The surface this nanobody covered on SpoVG, a putative septation protein from Bacillus mycoides, consisted of a long helix, the strands and loops beside it, and the glutamate-rich tail that follows it.

Target sequence: MEVTDVRLRRVNTEGRMRAIASITLDHEFVVHDIRVIDGNNGLFVAMPSKRTPDGEFRDIAHPINSNTRSKIQDAVLTEYHRLGELEEVEFEEAGAS

Starting nanobody: EVQLVESGGGVVQPGGSLRLSCAASGFALSTGLMYWYRQAAGIERELIAAINRNGRRLYVDSVKGRFTISRDNSENTMYLQMNSLRAEDTGLYYCARYFFYDSGDRWLAELIWGQGTLVTVSS

This is the structural model for those sequences.
């Protein structure tokens, strides 16, 4: 499973939310309402969730293994940085990575 | 055991060059987003460069064109080539990586860094 597109909007809210994003999986499936949160230990990519009657939050979609979580976080945070504090530079030297 | 160790810092004159290294152990650098941060005295850490799983490279404006992030997957080491150094580049340089783990109820993230390597640009 690959993240094939990220559409992200940075937000200026009073809370800890820094961005809202959608991801496309394998060119076939979209997950909306992914959020970038400025948490106590750094940036956190939160999956879409809904508030339950008891006041808790439960994810309505989430990765079920660490590799998939890493792919989603990598893609979302890369786009977050690209639209804000960092700029992507085209690479002209011998291929890295 | 997961570890990041920065090296290559030193004292350099303005206009000079340094190459920093970030040696990783306990995980493969190529599996996720890797960062370089710096911290000058009395100010907060600043994100300056990143390289993702796919090799995309990102830089803050103040270092763009002067610094180059790279990694060598066979040596599990990330580099920061710093050219045209200025006095404002003086500070502690850290490499960093997010780790994700299951705490039972939720997936959590933790940003791990090394001890830092000191870069001093004498003016």
């Amino acid at each position: 499973m690959e993240v094939t597109d990220v559409r992200l909007r940075r937000v200026n809210t009073e809370g800890r939310m820094r961005a809202i994003a959608s991801i496309t999986l394998d060119h076939e499936f979209v997950v909306h309402d992914i959020r970038v949160i400025d948490g106590n230990n750094g940036l956190f990519v939160a999956m879409p969730s809904k508030r339950t009657p008891d006041g808790e939050f439960r994810d309505i979609a989430h990765p079920i293994n660490s590799n998939t979580r890493s792919k989603i976080q990598d893609a979302v945070l890369t786009e977050y940085h690209r639209l804000g504090e960092l700029e992507e530079v085209e690479f002209e030297e011998a291929g890295a990575s | 055991e997961v570890q990041l160790v920065e090296s290559g810092g030193g004292v350099v004159q303005p206009g000079g060059s340094l190459r920093l290294s970030c040696a990783a152990s306990g995980f493969a650098l190529s599996t996720g987003l890797m960062y370089w941060y710096r911290q000058a005295a009395g100010i907060e850490r600043e994100l300056i460069a990143a390289i993702n799983r796919n090799g995309r490279r990102l830089y803050v404006d103040s270092v763009k064109g002067r610094f180059t992030i790279s990694r060598d997957n066979s040596e599990n080491t990330m580099y920061l080539q710093m050219n045209s150094l200025r006095a404002e580049d003086t500070g502690l340089y850290y490499c960093a990586r997010y780790f994700f783990y299951d705490s039972g109820d939720r997936w959590l993230a933790e940003l791990i860094w090394g001890q830092g390597t000191l870069v001093t640009v004498s003016s």

All structures and binding outcomes here were computed, and none was checked by experiment. Numbering is sequential along each chain, with no antibody scheme. Each variant was built on the best design so far, called the baseline, and its mutations were kept only if it ranked higher.

The first variant combined Leu33→His in CDR1 with Arg56→Tyr in CDR2. The starting nanobody could not be placed reliably on the target, so its residues had no assignable contacts. The prediction was a regression from the baseline. The variant's placement was also uncertain, leaving the loss unexplained.

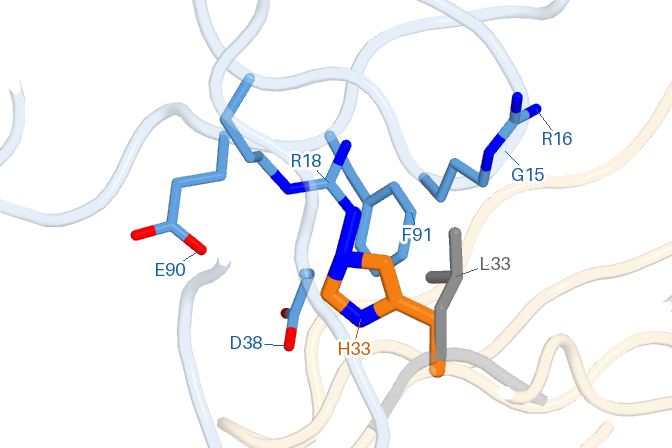
Leu33→His, with the old binder laid onto the new pose near target Arg16, Arg18 and Asp38 (old side chain gray, new one orange, target residues blue). In every panel, a dashed line is a polar contact in that particular model; the text follows the consensus of the predictions, so the two can differ.

Phe100→Ile replaced a CDR3 aromatic ring, its partners unknown, with a smaller branched side chain. The modelled binder was neither stronger nor weaker, so the mutation was set aside. It did take up a definite pose, with Ile100 against target Arg69 and Gln73.

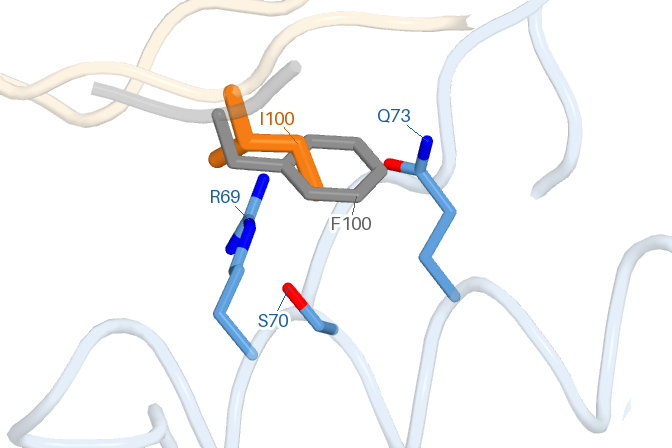
Phe100→Ile beside target Arg69, Ser70 and Gln73.

Asn52→Asp turned a neutral CDR2 amide, also without known contacts, into an acid. With it in the sequence, expected affinity was lower. No reliable pose emerged, so repulsion from this acidic target is only a possible cause.

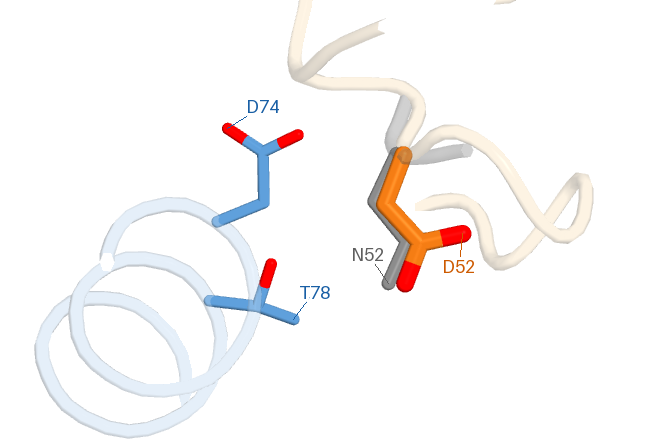
Asn52→Asp near target Asp74 and Thr78.

Tyr59→Phe removed a hydroxyl in CDR2, while Tyr98→Arg exchanged a ring for a charge in CDR3. For this pair, predicted binding was lower. Without a trustworthy structure before or after, neither mutation could be singled out.

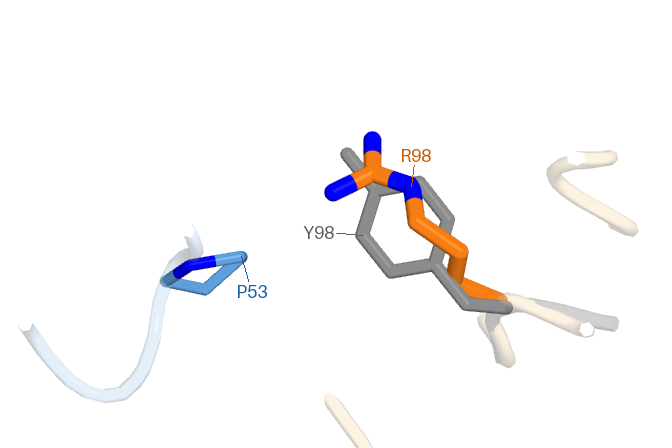
Tyr98→Arg near target Pro53, with the old binder laid onto the new pose.

Tyr35→Lys put a flexible, charged side chain in place of a CDR1 aromatic. It was predicted to be detrimental to binding. The complex remained undefined and offered no explanation.

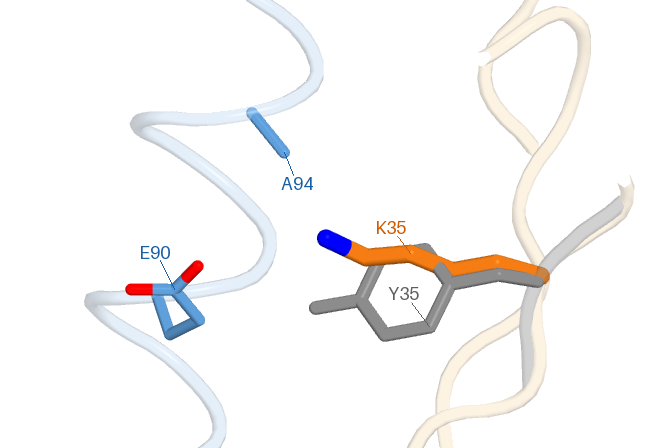
Tyr35→Lys near target Glu90 and Ala94, with the old binder laid onto the new pose.

Leu111→Ser made a hydrophobic CDR3 position small and polar. The computed result was a step back from the baseline. Lost nonpolar surface may have mattered, but there were no dependable contacts to check.

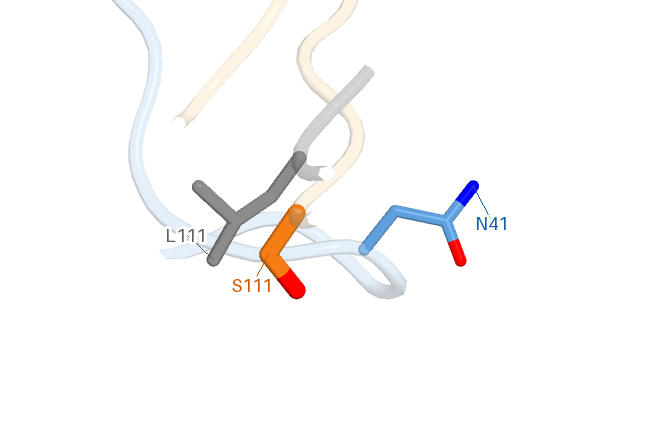
Leu111→Ser next to target Asn41.

Met34→Ser in CDR1 and Gly55→Met in CDR2 came together, still on the unplaced starting design. This variant was the stronger predicted binder and became the baseline. It had a defined pose, yet neither new residue touched the target consistently. One or both may have acted through loop shape.

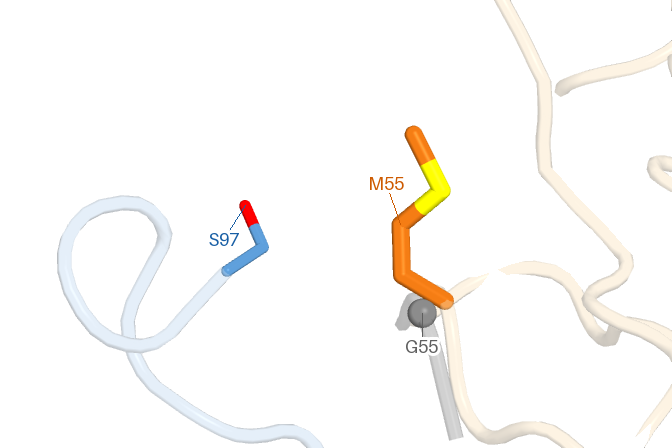
Gly55→Met with target Ser97.

Phe100→Ile was tried again on this baseline, where the ring lay against target Arg69, Ser70 and Gln73. Expected affinity was higher, and the mutation was kept. Ile100 retained the contacts with Arg69 and Ser70. Binder Leu111 gained a backbone hydrogen bond with target Asn41, while binder Arg57 left target Phe91. The smaller side chain perhaps let CDR3 settle better, a benefit that apparently depended on the preceding mutations.

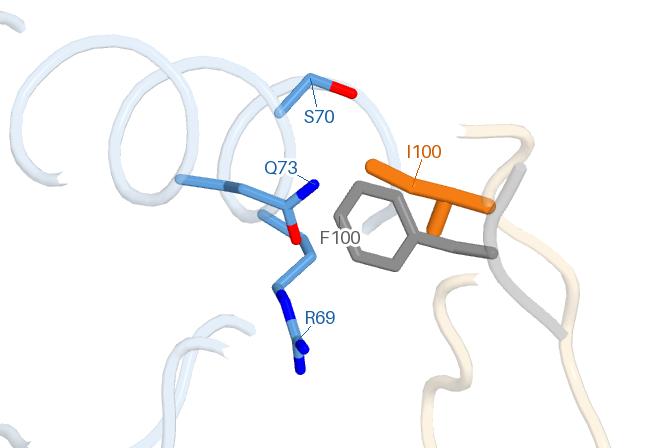
Phe100→Ile among target Arg69, Ser70 and Gln73.

Leu33→Pro altered a CDR1 residue whose backbone hydrogen-bonded to target Asp74 and whose side chain rested on target Leu77. Predicted binding was far lower, and the pose became unreliable. Proline has no amide hydrogen and restricts the backbone, so it probably broke that bond and distorted the loop.

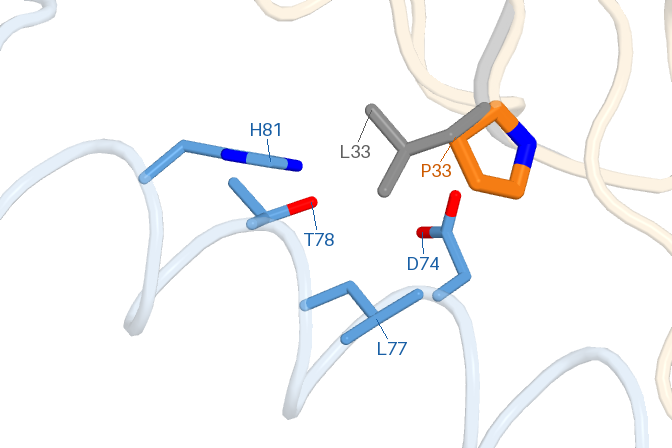
Leu33→Pro, laid onto the earlier design's pose beside target Asp74, Leu77, Thr78 and His81.

Gly32→Asn and Ile100→Thr changed a CDR1 glycine that grazed target Asp74 and the isoleucine lying on target Arg69 and Ser70. Together they were predicted to harm binding. Asn32 settled against Asp74, but Thr100 kept only Arg69, and binder Arg56 and Lys64 lost their packing with target Glu88 and Glu87. Either reduced hydrophobicity or the loss of glycine's flexibility could have been responsible.

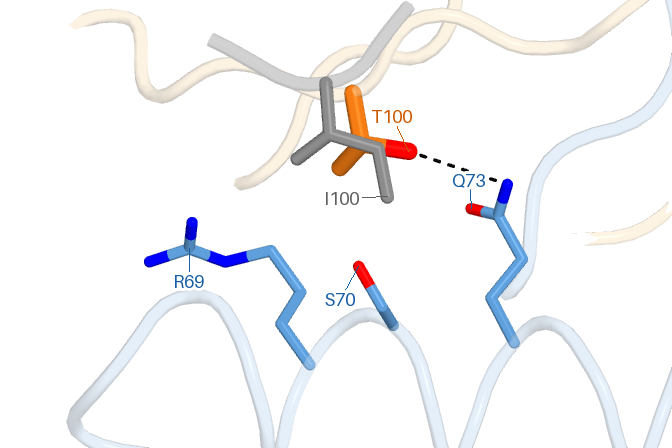
Ile100→Thr facing target Arg69, Ser70 and Gln73.

Asp102→Lys reversed the charge of a CDR3 residue with no lasting target contact. The prediction was a large improvement, and this became the baseline. Lys102 had no steady partner either, but its neighbours gained some. Binder Ile100 reached target Ser66, binder Arg106 formed a salt bridge with target Asp59, and binder Trp107 hydrogen-bonded to the backbone of target Ile64. The effect was likely indirect, through loop conformation or a better charge match with the acidic target.

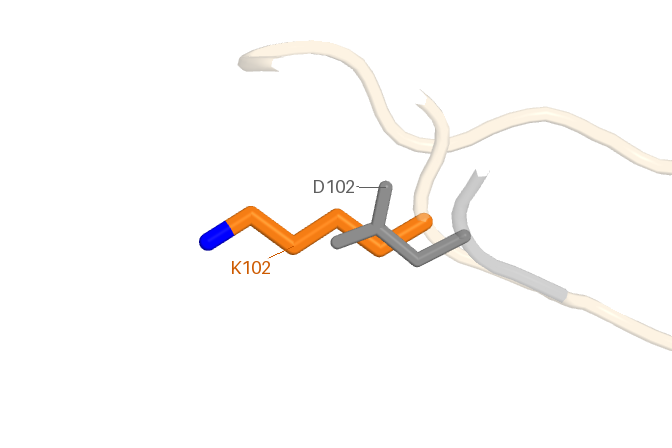
Asp102→Lys, with no target residue close enough to draw.

Arg53→Lys shortened a CDR2 residue that hydrogen-bonded to target Asn67, lay against target Lys71 and Asp74, and bonded to Asp74 through its backbone. The modelled binder was about as strong as the baseline, which stayed. Lys53 kept only the Asp74 interactions. Relief from the like charge of Lys71 may have offset the lost bond.

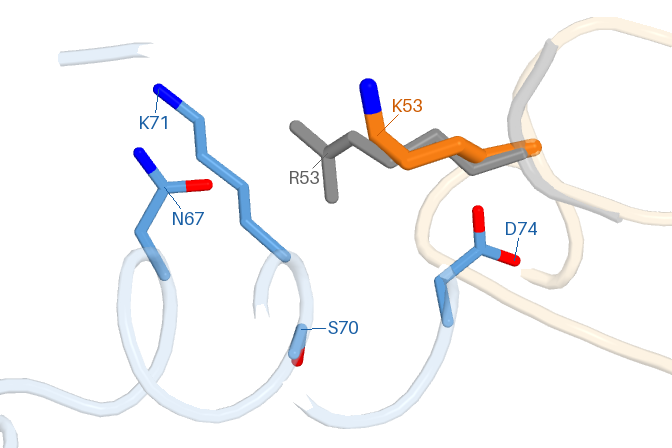
Arg53→Lys near target Asn67, Ser70, Lys71 and Asp74.

Tyr98→Asn removed a CDR3 side chain that hydrogen-bonded to the backbone of target Leu43 and nestled among target Leu43, Gln73 and Leu77. Expected affinity fell. Asn98 touched only Gln73, and binder Ile100 and Leu108 lost target Ser70 and Phe44, although binder Asn52 gained a hydrogen bond to target Asp74. Asparagine was presumably too short to bridge strand and helix.

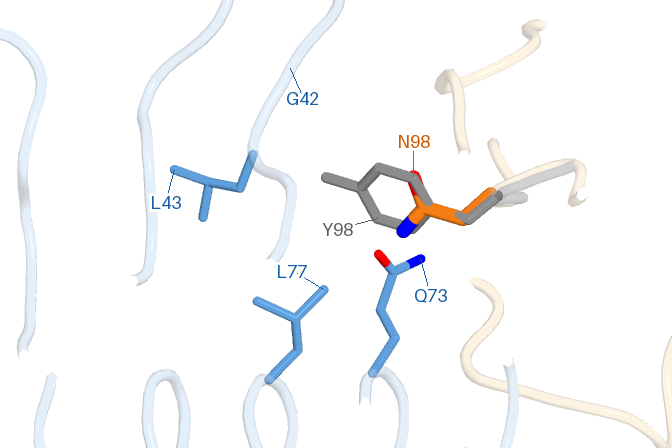
Tyr98→Asn among target Gly42, Leu43, Gln73 and Leu77.

Ala50→Pro changed a CDR2 residue that just brushed target Leu86. Computed binding was lower. Pro50 pressed more closely on Leu86 and binder Leu58 reached target Glu87, but binder Arg57 lost its backbone hydrogen bond with target Val89. Proline may have shifted CDR2 out of alignment with the tail.

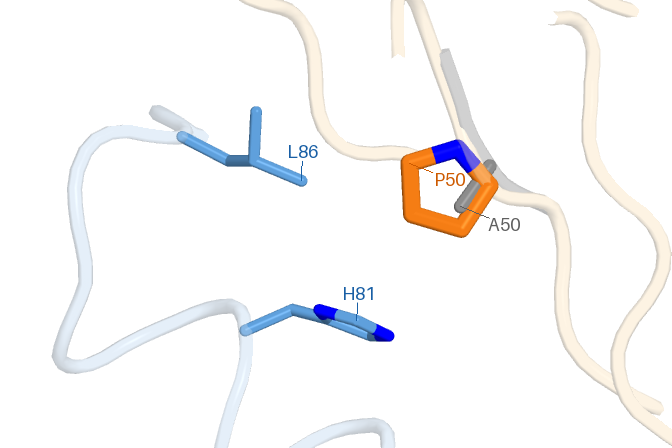
Ala50→Pro near target His81 and Leu86.

Thr31→Asn and Tyr35→Trp were both in CDR1, where the threonine skimmed target Ser70 and the tyrosine lay against target His81 and hydrogen-bonded to it. The pair was predicted to be severely detrimental. Asn31 still skimmed Ser70, Trp35 bonded to His81 but leaned on target Leu77, and binder Leu111 lost target Gly42. The bulkier ring may have fitted poorly, though these modest shifts hardly explain so large a drop, and neither mutation was tested alone.

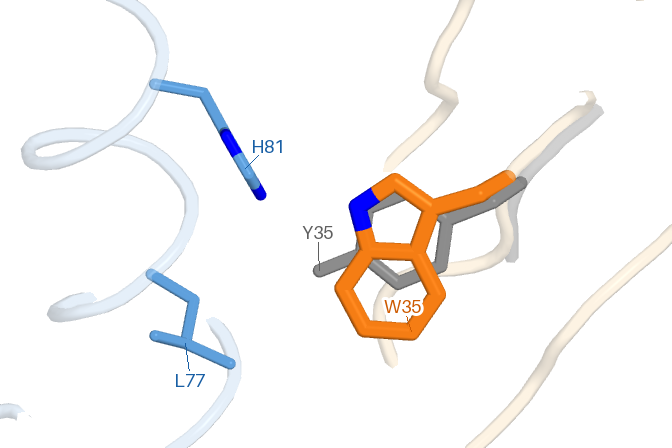
Tyr35→Trp beside target Leu77 and His81.

Asp105→Gln neutralized a CDR3 residue in marginal contact with target His62. The prediction was essentially no change, and the baseline stood. Gln105 had no consistent partner, while binder Glu110 picked up target Asn41. This position seemed peripheral.

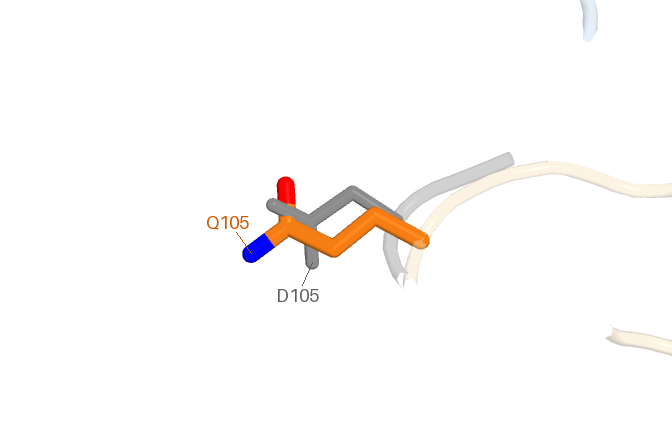
Asp105→Gln, with no target residue near enough to show.

Arg57→Gly and Arg106→Asp changed a CDR2 residue paired backbone to backbone with target Val89 and the CDR3 salt-bridge partner of target Asp59. This was a much weaker predicted binder. Gly57 only grazed the tail, and Asp106 faced Asp59 with a like charge. Amid other rearrangements, binder Asn52, Arg53 and Leu58 lost contacts on the target helix. Repulsion and a looser backbone were both plausible causes, and their shares could not be separated.

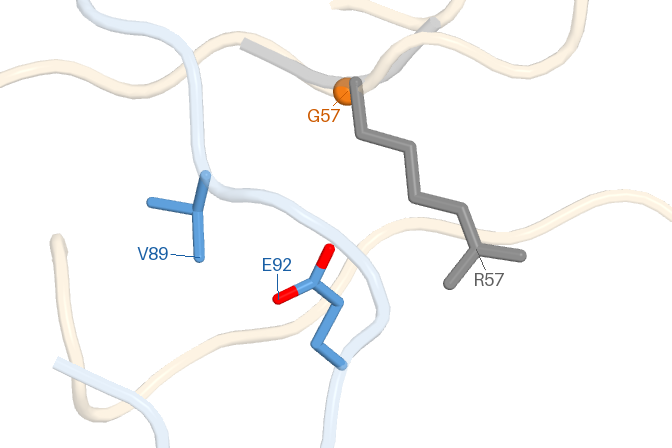
Arg57→Gly near target Val89 and Glu92.

Leu108→Glu put an acid where a CDR3 leucine had rested on target Phe44. Expected affinity was about unchanged, and the mutation was not kept. Glu108 scarcely reached Phe44, and binder Leu111 lost target Gly42, while binder Glu110 gained target Asn41. The hydrophobic contact was apparently dispensable or compensated.

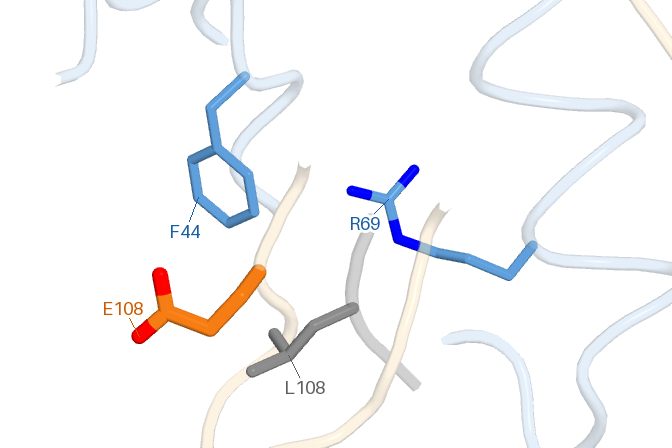
Leu108→Glu beside target Phe44 and Arg69.

Leu111→Ile reshaped a side chain lying on target Asn41 and Gly42, at a position whose backbone bonded to Asn41. Predicted binding held steady, so the baseline remained. Ile111 kept a backbone bond but lost the packing. Binder Tyr98 gained Gly42, while binder Ile100 and Leu108 lost target Ser70 and Phe44. Since serine had fared worse in the starting design, hydrophobic character may matter more here than exact shape.

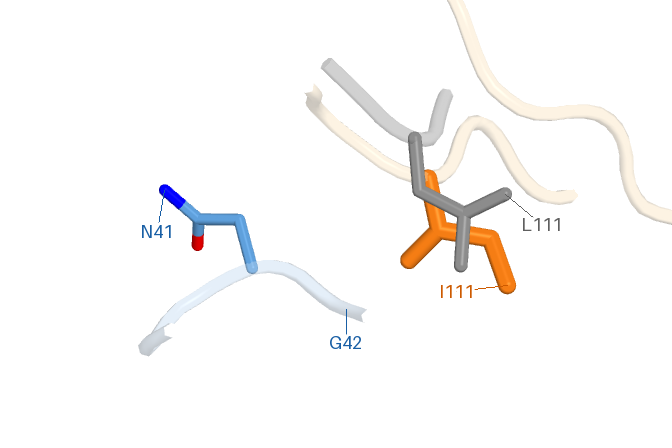
Leu111→Ile next to target Asn41 and Gly42.

The best design overall carried Met34→Ser, Gly55→Met, Phe100→Ile and Asp102→Lys. It ranked far above the start, with a moderately confident predicted interface.

Final sequence: EVQLVESGGGVVQPGGSLRLSCAASGFALSTGLSYWYRQAAGIERELIAAINRNMRRLYVDSVKGRFTISRDNSENTMYLQMNSLRAEDTGLYYCARYFIYKSGDRWLAELIWGQGTLVTVSS

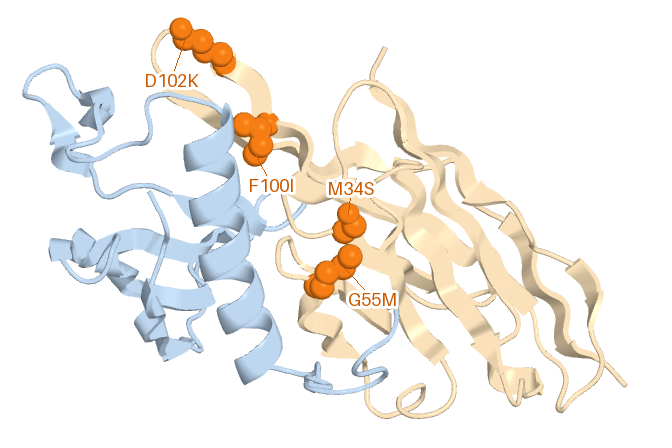
The whole final complex, with the target pale blue, the binder pale orange and the side chains that differ from the start as orange spheres.

Along the target helix, the predictions favored hydrophobic side chains supported by hydrogen bonds. Binder Leu33 met target Asp74 and Leu77, binder Tyr35 met target His81, and neutral binder Asn52 bonded to target Thr78. In CDR3, they favored a long aromatic at 98 reaching target Leu43, a compact hydrophobe at 100, tryptophan at 107 by target Ile64, and a positive charge at 106 opposite target Asp59. The target's tail was held by backbone pairing with binder Arg57 and Tyr59, by packing from binder Leu47 and Leu58, and by salt bridges from binder Arg56 and Lys64 to target Glu88 and Glu87.

Residues without steady contacts mattered too, as the predictions preferred Lys102 and the Ser34 and Met55 pair. Binder positions 53, 105 and 108 tolerated the substitutions tried. The predictions argued against proline at 33 or 50, aspartate at 52, lysine at 35, and small polar residues at 98 or 111. On the evidence of paired mutations only, they also disfavored a larger ring at 35, glycine at 57 and an acid facing target Asp59.